# A nanobody against a Streptomyces anti-sigma factor antagonist

We begin with a 114-residue nanobody that lays its three binding loops, the CDRs, and some framework across an anti-sigma factor antagonist from Streptomyces. The poses and effects we discuss come from structure prediction, and real binding may differ.

The target: MPETTHTWPTPCSPARRVGGTTVLELRGEIDIRTAPFVAARLDALTSCPRPDLVLDLRGTTFIDCAGIGVLCRARNRVLARHGRLRLVSTDPRFPRILRAVHLADVFDVWTRLPETATGPVAVAG

The starting nanobody: QVQLVESGGGLVQVGGSLRLSCVVSGSVSEIYYMGWYRQAPGKRREMVADISSDGYAQYAGSVKGRFTISRDNAKKTSYLQMNNVKPEDTGVYYCRLTGLRNYWGQGTQVTVSS

Modelled complex:
């Protein structure tokens, strides 16, 4: 049986907005097979003026050069439109990957969601 | 070579005010954002404020309403006005420039005394 590689249940998790910030959770593998779907989603989310985007990578299990390229493309699009791009990752391998490809000083990598991107407060009752 | 030079740090009493300045020297092709980050002892560096080239500012929740960031694009300078400072504002404040790559200043110490 050919292995079904990990794919997004939708082309990435549904994006959500918190106070003008869009949060997109990425899960599983971001590689040459999945990168086109992630790129298409990111292109859509970065076509508005001043895209304010948080990419939550805490659910990712793997990222290769194709995945890094998708992140670079999103950053370029965001900055050209006076937007902001922040990445969330708790995997210590991710900063090492960025350093290995000479991108350590290119991305804003946070270990938890920025305050402006915290989800809605649960209604207490 | 791009260099960021901070000034204005120092000792300030609780409830007081302080103004930090950061001047970009050298050639840089694009300045998308200028901003300020801070690092308290034993803590991670955190964003305080930044401002886009067309003047849109963003603040950390802990400083919103007390700090104001501004920039002078012609002078390639950013300013952080710190009002009503609190002990938790103590730390090293780093100027940051977001361009094709990110650049950092050397940091300036701000100490809030009770």

Numbering is sequential along each chain, not by antibody convention. CDR1 meets the target around Leu79, His82 and Gly83. CDR2 faces the target's Arg50 and Arg84, while CDR3 reaches from its helical Arg75 to Asp105, Val106 and Asp108. Each step modifies the current lead, the best design so far.

## Step 1: Ser52→Asn

This CDR2 replacement makes predicted binding much weaker. Serine only grazes the target's Arg50, and with asparagine the model cannot place the nanobody reliably. So slight a contact does not explain the result, though a larger side chain may crowd the loop.

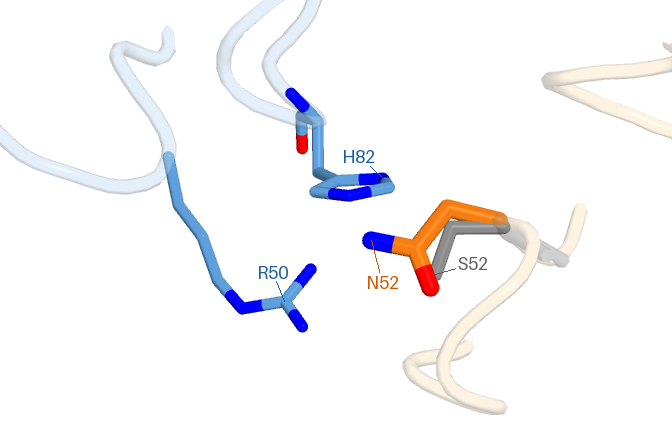
Ser52→Asn is overlaid on the earlier pose near target Arg50 and His82, with the old side chain gray, the new one orange and target residues blue. Only one of the repeated predictions is pictured each time, with dashes for its possible hydrogen bonds; some don't hold up in repeat predictions, and the text doesn't count them.

## Step 2: Arg101→Tyr/Asn102→His

Predicted binding is far weaker with this CDR3 pair. In the lead, Arg101 forms a salt bridge with the target's Asp105 and hydrogen-bonds to the backbone of its His102. The binder's Asn102 bonds to target Arg75 and the backbone at Asp105 and Val106. The variant has no dependable pose. Aromatic rings may suit this polar network poorly, but we cannot separate their effects.

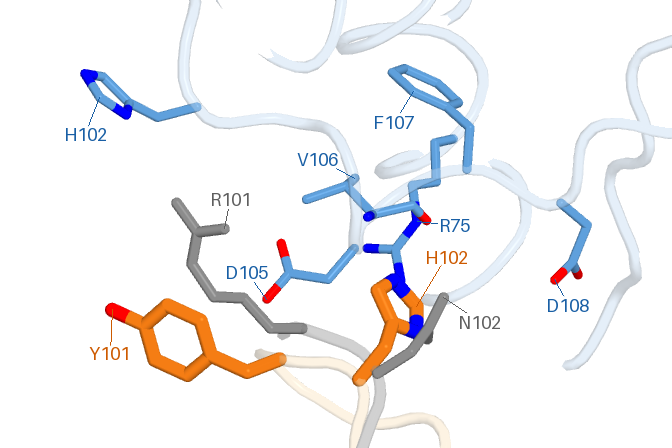
Arg101→Tyr/Asn102→His is overlaid on the earlier pose near target Arg75, His102, Asp105, Val106 and Asp108.

## Step 3: Gly99→Ser

Here predicted binding is stronger. CDR3 position 99 keeps its backbone hydrogen bond to the target's Arg75, while the binder's Asn102 loses its bond to that arginine. The contacts do not explain the gain; perhaps serine, being less flexible than glycine, steadies the loop. This becomes the current lead.

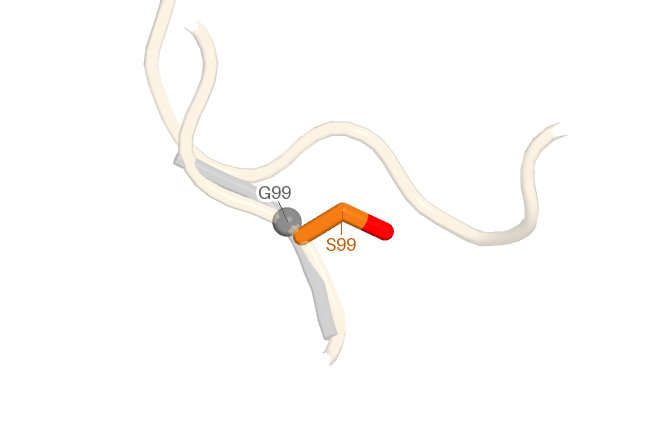
Gly99→Ser is shown with no target residue close enough to draw.

## Step 4: Asp54→Pro/Ser99→Glu

Together, these give weaker predicted binding. In CDR2, proline still touches the target's His82 but cannot make aspartate's salt bridge to Arg50. In CDR3, Glu99 only brushes the target's Arg75 and Leu79, and the backbone bond is gone. Either loss could matter, and we keep the current lead.

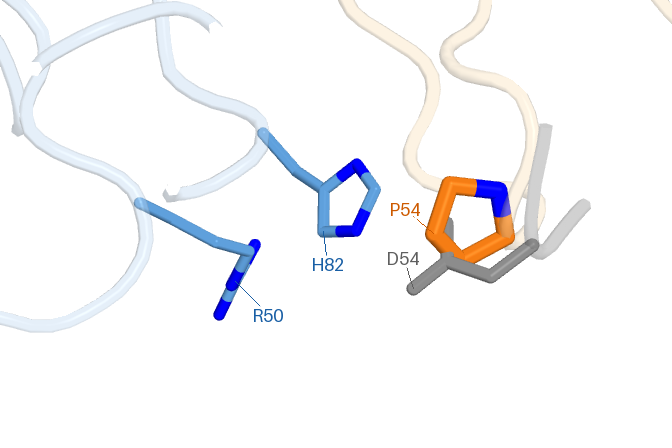
Asp54→Pro is shown beside target Arg50 and His82.

## Step 5: Ser99→Pro

Predicted binding becomes much weaker. Serine's backbone bonds to the target's Arg75, whereas the proline variant finds no convincing placement. Proline restricts backbone angles and lacks an amide hydrogen, so it may distort this turn of CDR3.

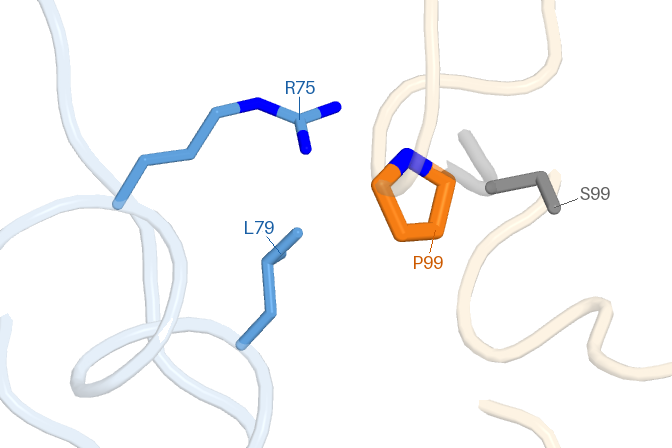
Ser99→Pro is overlaid on the earlier pose near target Arg75 and Leu79.

## Step 6: Tyr33→Leu/Gln58→Trp

With this pair, predicted binding is much stronger. In CDR1, Tyr33 hydrogen-bonds to the target's backbone at His82 and Gly83; leucine instead nestles against Leu79. In CDR2, Gln58 bonds to the target's Arg84; tryptophan instead spreads across Arg50, Gly83 and Arg84.

Elsewhere, the binder's Met47 gains contact with target Trp110 and its Ser52 bonds to Arg50, while its Asp50 loses a salt bridge to Arg84. Nonpolar packing and a broad ring against arginines plausibly outweigh the lost polar bonds. The credit belongs to the pair, and both enter the current lead.

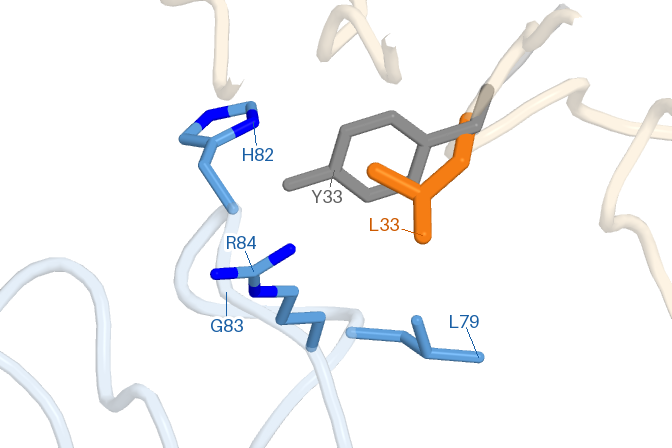
Tyr33→Leu is shown among target Leu79, His82, Gly83 and Arg84.

## Step 7: Arg96→Asn

The result is far weaker predicted binding. Arg96, in CDR3, forms a salt bridge with Asp108 on a target strand, and without it the pose becomes uncertain. Asparagine is short and neutral, which suggests this position needs reach, positive charge or both.

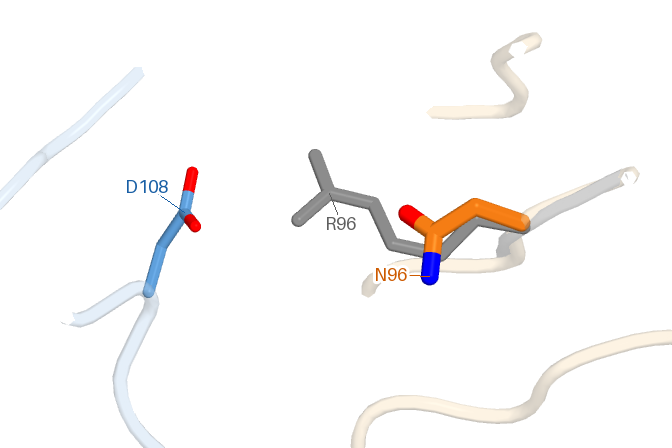
Arg96→Asn is overlaid on the earlier pose near target Asp108.

## Step 8: Tyr32→Ser

Serine at this CDR1 position leaves predicted binding weaker. Both side chains touch the target's Leu79, but a small polar group probably covers that leucine less well than an aromatic ring. Tyrosine stays.

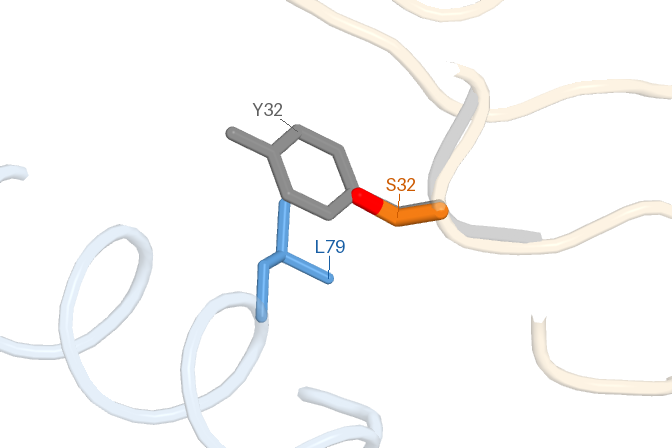
Tyr32→Ser is shown beside target Leu79.

## Step 9: Asp50→Thr/Arg96→Met

This combination makes predicted binding much weaker. In the lead, CDR2's Asp50 only skims the target's Arg84, while Arg96 pairs with its Asp108. The variant cannot be positioned with confidence. Methionine offers length without charge, so the missing salt bridge is a likely cause, though threonine may contribute.

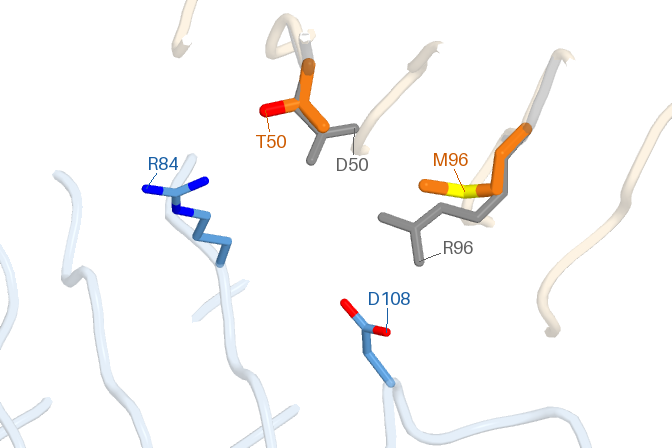
Asp50→Thr/Arg96→Met is overlaid on the earlier pose near target Arg84 and Asp108.

## Step 10: Asp50→Arg

Predicted binding is again far weaker. The binder's aspartate has little direct contact with the target's Arg84, yet arginine here leaves no reliable pose. A bulky positive group beside that target arginine may bring both crowding and repulsion.

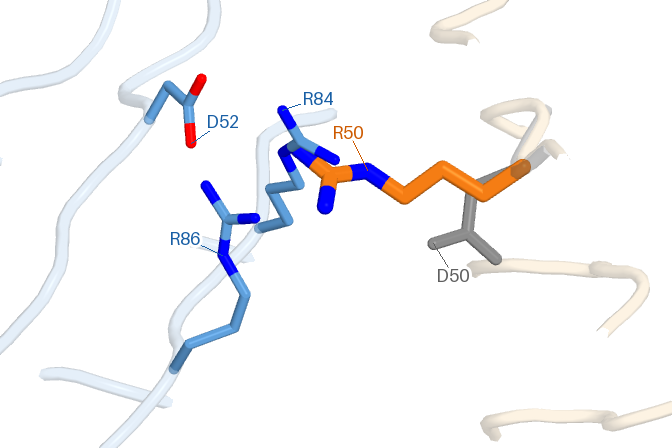
Binder Asp50→Arg is overlaid on the earlier pose near target Asp52, Arg84 and Arg86.

## Step 11: Tyr56→Asp/Arg101→Ile

These replacements yield much weaker predicted binding. In the lead, CDR2's Tyr56 lies against the target's Arg50, and CDR3's Arg101 against its Asp105 and Val106. The model settles on no trustworthy arrangement for the variant. Shorter side chains may fail to cover either patch, and isoleucine offers an acidic neighbor no charge.

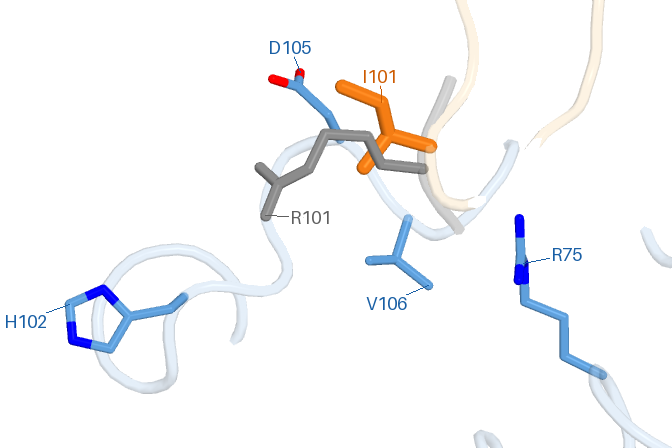
Arg101→Ile is shown near target Arg75, His102, Asp105 and Val106.

## Step 12: Tyr56→Gln/Arg101→Asn

At the same positions, this pair also makes predicted binding far weaker. Gln56 still touches the target's Arg50, but Asn101 reaches Asp105 without Val106. The binder's Ser52 and Trp58 lose their hold on Arg50, although its Leu33 picks up Arg84. The interface seems to loosen, and either replacement could be responsible.

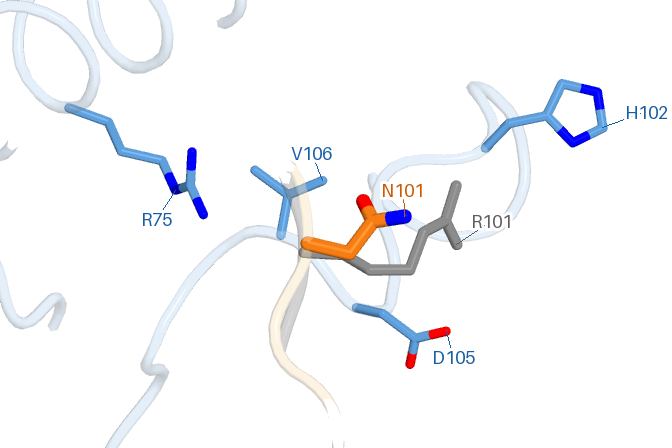
Arg101→Asn is shown near target Arg75, His102, Asp105 and Val106.

## Step 13: Leu33→Tyr/Trp58→Leu

Much weaker predicted binding follows. Tyr33 gives up the target's Leu79 and recovers its backbone bonds at His82 and Gly83, and the binder's Asp50 salt bridge returns. Of tryptophan's target partners, however, Leu58 keeps only Arg84. The binder's Met47 also leaves Trp110, and its Ser52 bond to Arg50 disappears. Restoring the old polar bonds apparently does not repay these losses.

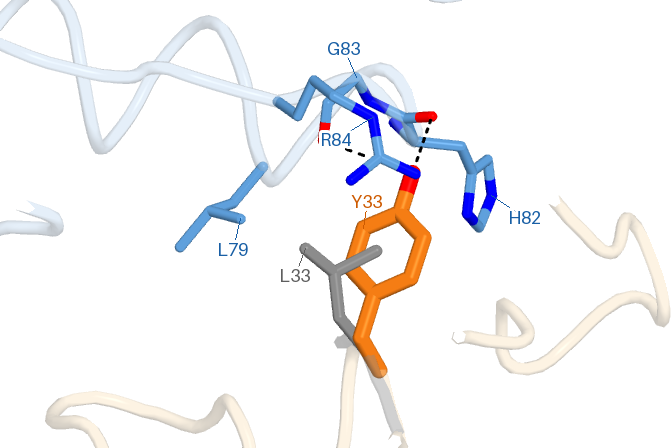
Leu33→Tyr is shown among target Leu79, His82, Gly83 and Arg84.

## Step 14: Tyr56→Glu/Thr98→Gln

Predicted binding comes out far weaker. Glu56 adds a salt bridge to the target's Arg50, CDR3's Gln98 touches Leu79 as threonine does, and the binder's Asn102 gains a bond to Asp108. Yet the binder's Leu33 loses Leu79, and its Ser52 and Trp58 lose Arg50. An attractive new charge pair seems unable to offset disturbed packing around it.

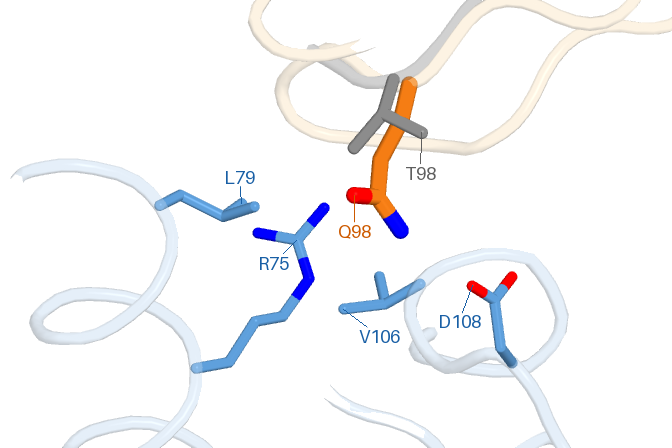
Thr98→Gln is shown near target Arg75, Leu79, Val106 and Asp108.

## Step 15: Ser99→Leu

With leucine here, predicted binding is much weaker. The backbone bond to the target's Arg75 survives, but the binder's Leu33 loses contact with Leu79. The branched, nonpolar side chain may shift the neighboring loops, an indirect cost.

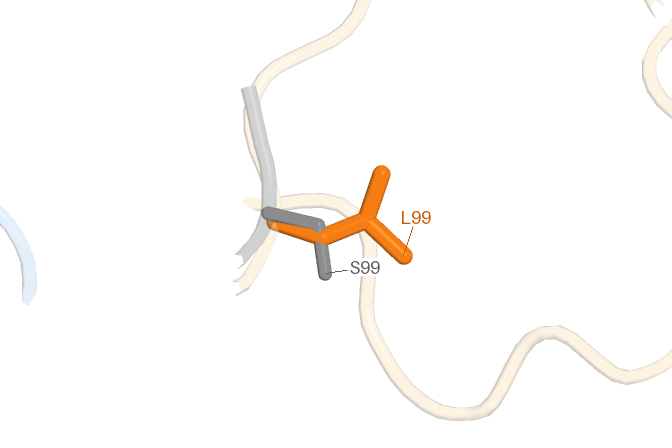
Ser99→Leu is shown with no target residue close enough to draw.

## Step 16: Leu33→Gly

Removing this side chain gives weaker predicted binding. Leucine rests against the target's Leu79, whereas glycine makes no lasting target contact, and the binder's Ser52 bond to Arg50 goes too. This suggests Leu33 contributes in its own right, so it stays.

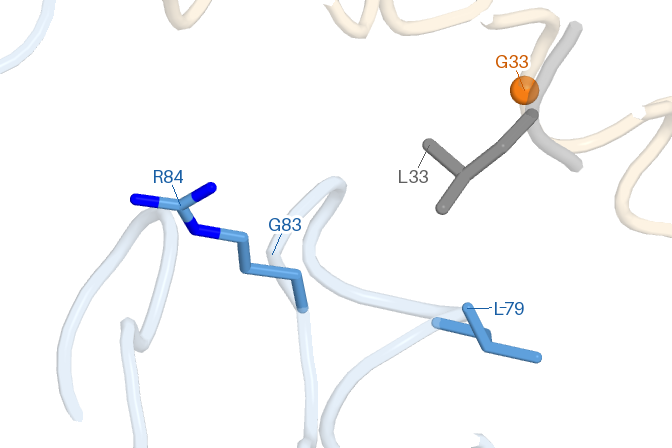
Leu33→Gly is shown near target Leu79, Gly83 and Arg84.

## Step 17: Ser53→Tyr/Ser99→Glu

For this pair, predicted binding is far weaker. In the lead, CDR2's Ser53 hydrogen-bonds to the target's His82, and the Ser99 backbone to its Arg75. The variant's placement is unresolved. Glu99 still allowed a pose in step 4, so tyrosine's bulk may add a penalty, but the backgrounds differ.

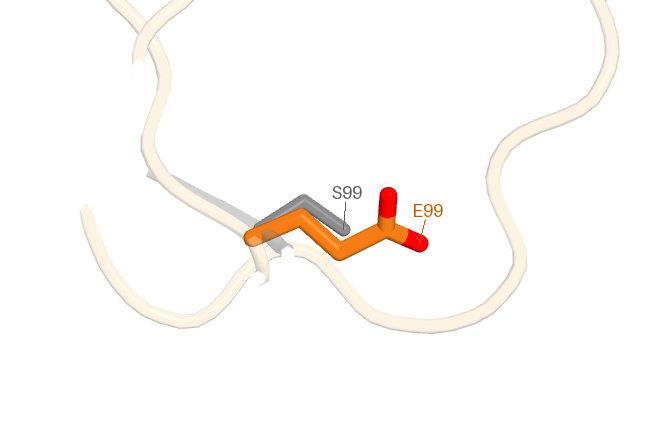
Ser99→Glu is overlaid on the earlier pose, with no target residue close enough to draw.

## The resulting design

The best design is the lead from step 6, carrying Tyr33→Leu/Gln58→Trp/Gly99→Ser. Its interface is confidently modelled, and its predicted binding is much stronger than at the start.

Its sequence: QVQLVESGGGLVQVGGSLRLSCVVSGSVSEIYLMGWYRQAPGKRREMVADISSDGYAWYAGSVKGRFTISRDNAKKTSYLQMNNVKPEDTGVYYCRLTSLRNYWGQGTQVTVSS

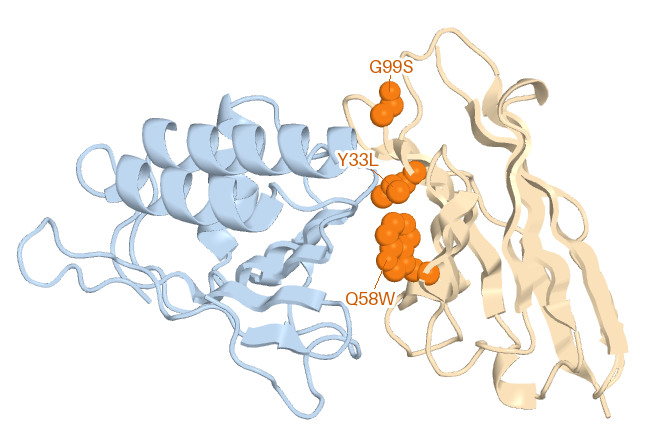
The final complex shows the target in pale blue, the binder in pale orange and side chains that differ from the start as orange spheres.

## What this target wants

The predictions favor nonpolar cover for the target's Leu79, supplied by the binder's Tyr32 and Leu33 alongside Thr98. Across the target's Arg50 and Arg84, they favor broad aromatic rings at binder positions 56 and 58, though the evidence comes from paired replacements. Small polar CDR2 residues complete that patch: Ser52 and Asp54 engage the target's Arg50, and Ser53 its His82. Framework Met47 rests on the target's Trp110.

In CDR3, the predictions favor long, positive side chains facing the target's acids, most clearly Arg96 at Asp108 and probably Arg101 at Asp105. Serine is the preferred residue tested at binder position 99, and both it and Asn102 bond through their backbones.

They disfavor arginine at binder position 50, asparagine at 52, proline or leucine at 99, and shrinking the side chains at 32 or 33. Above all, they argue against gaining a hydrogen bond or salt bridge at the expense of the surrounding packing.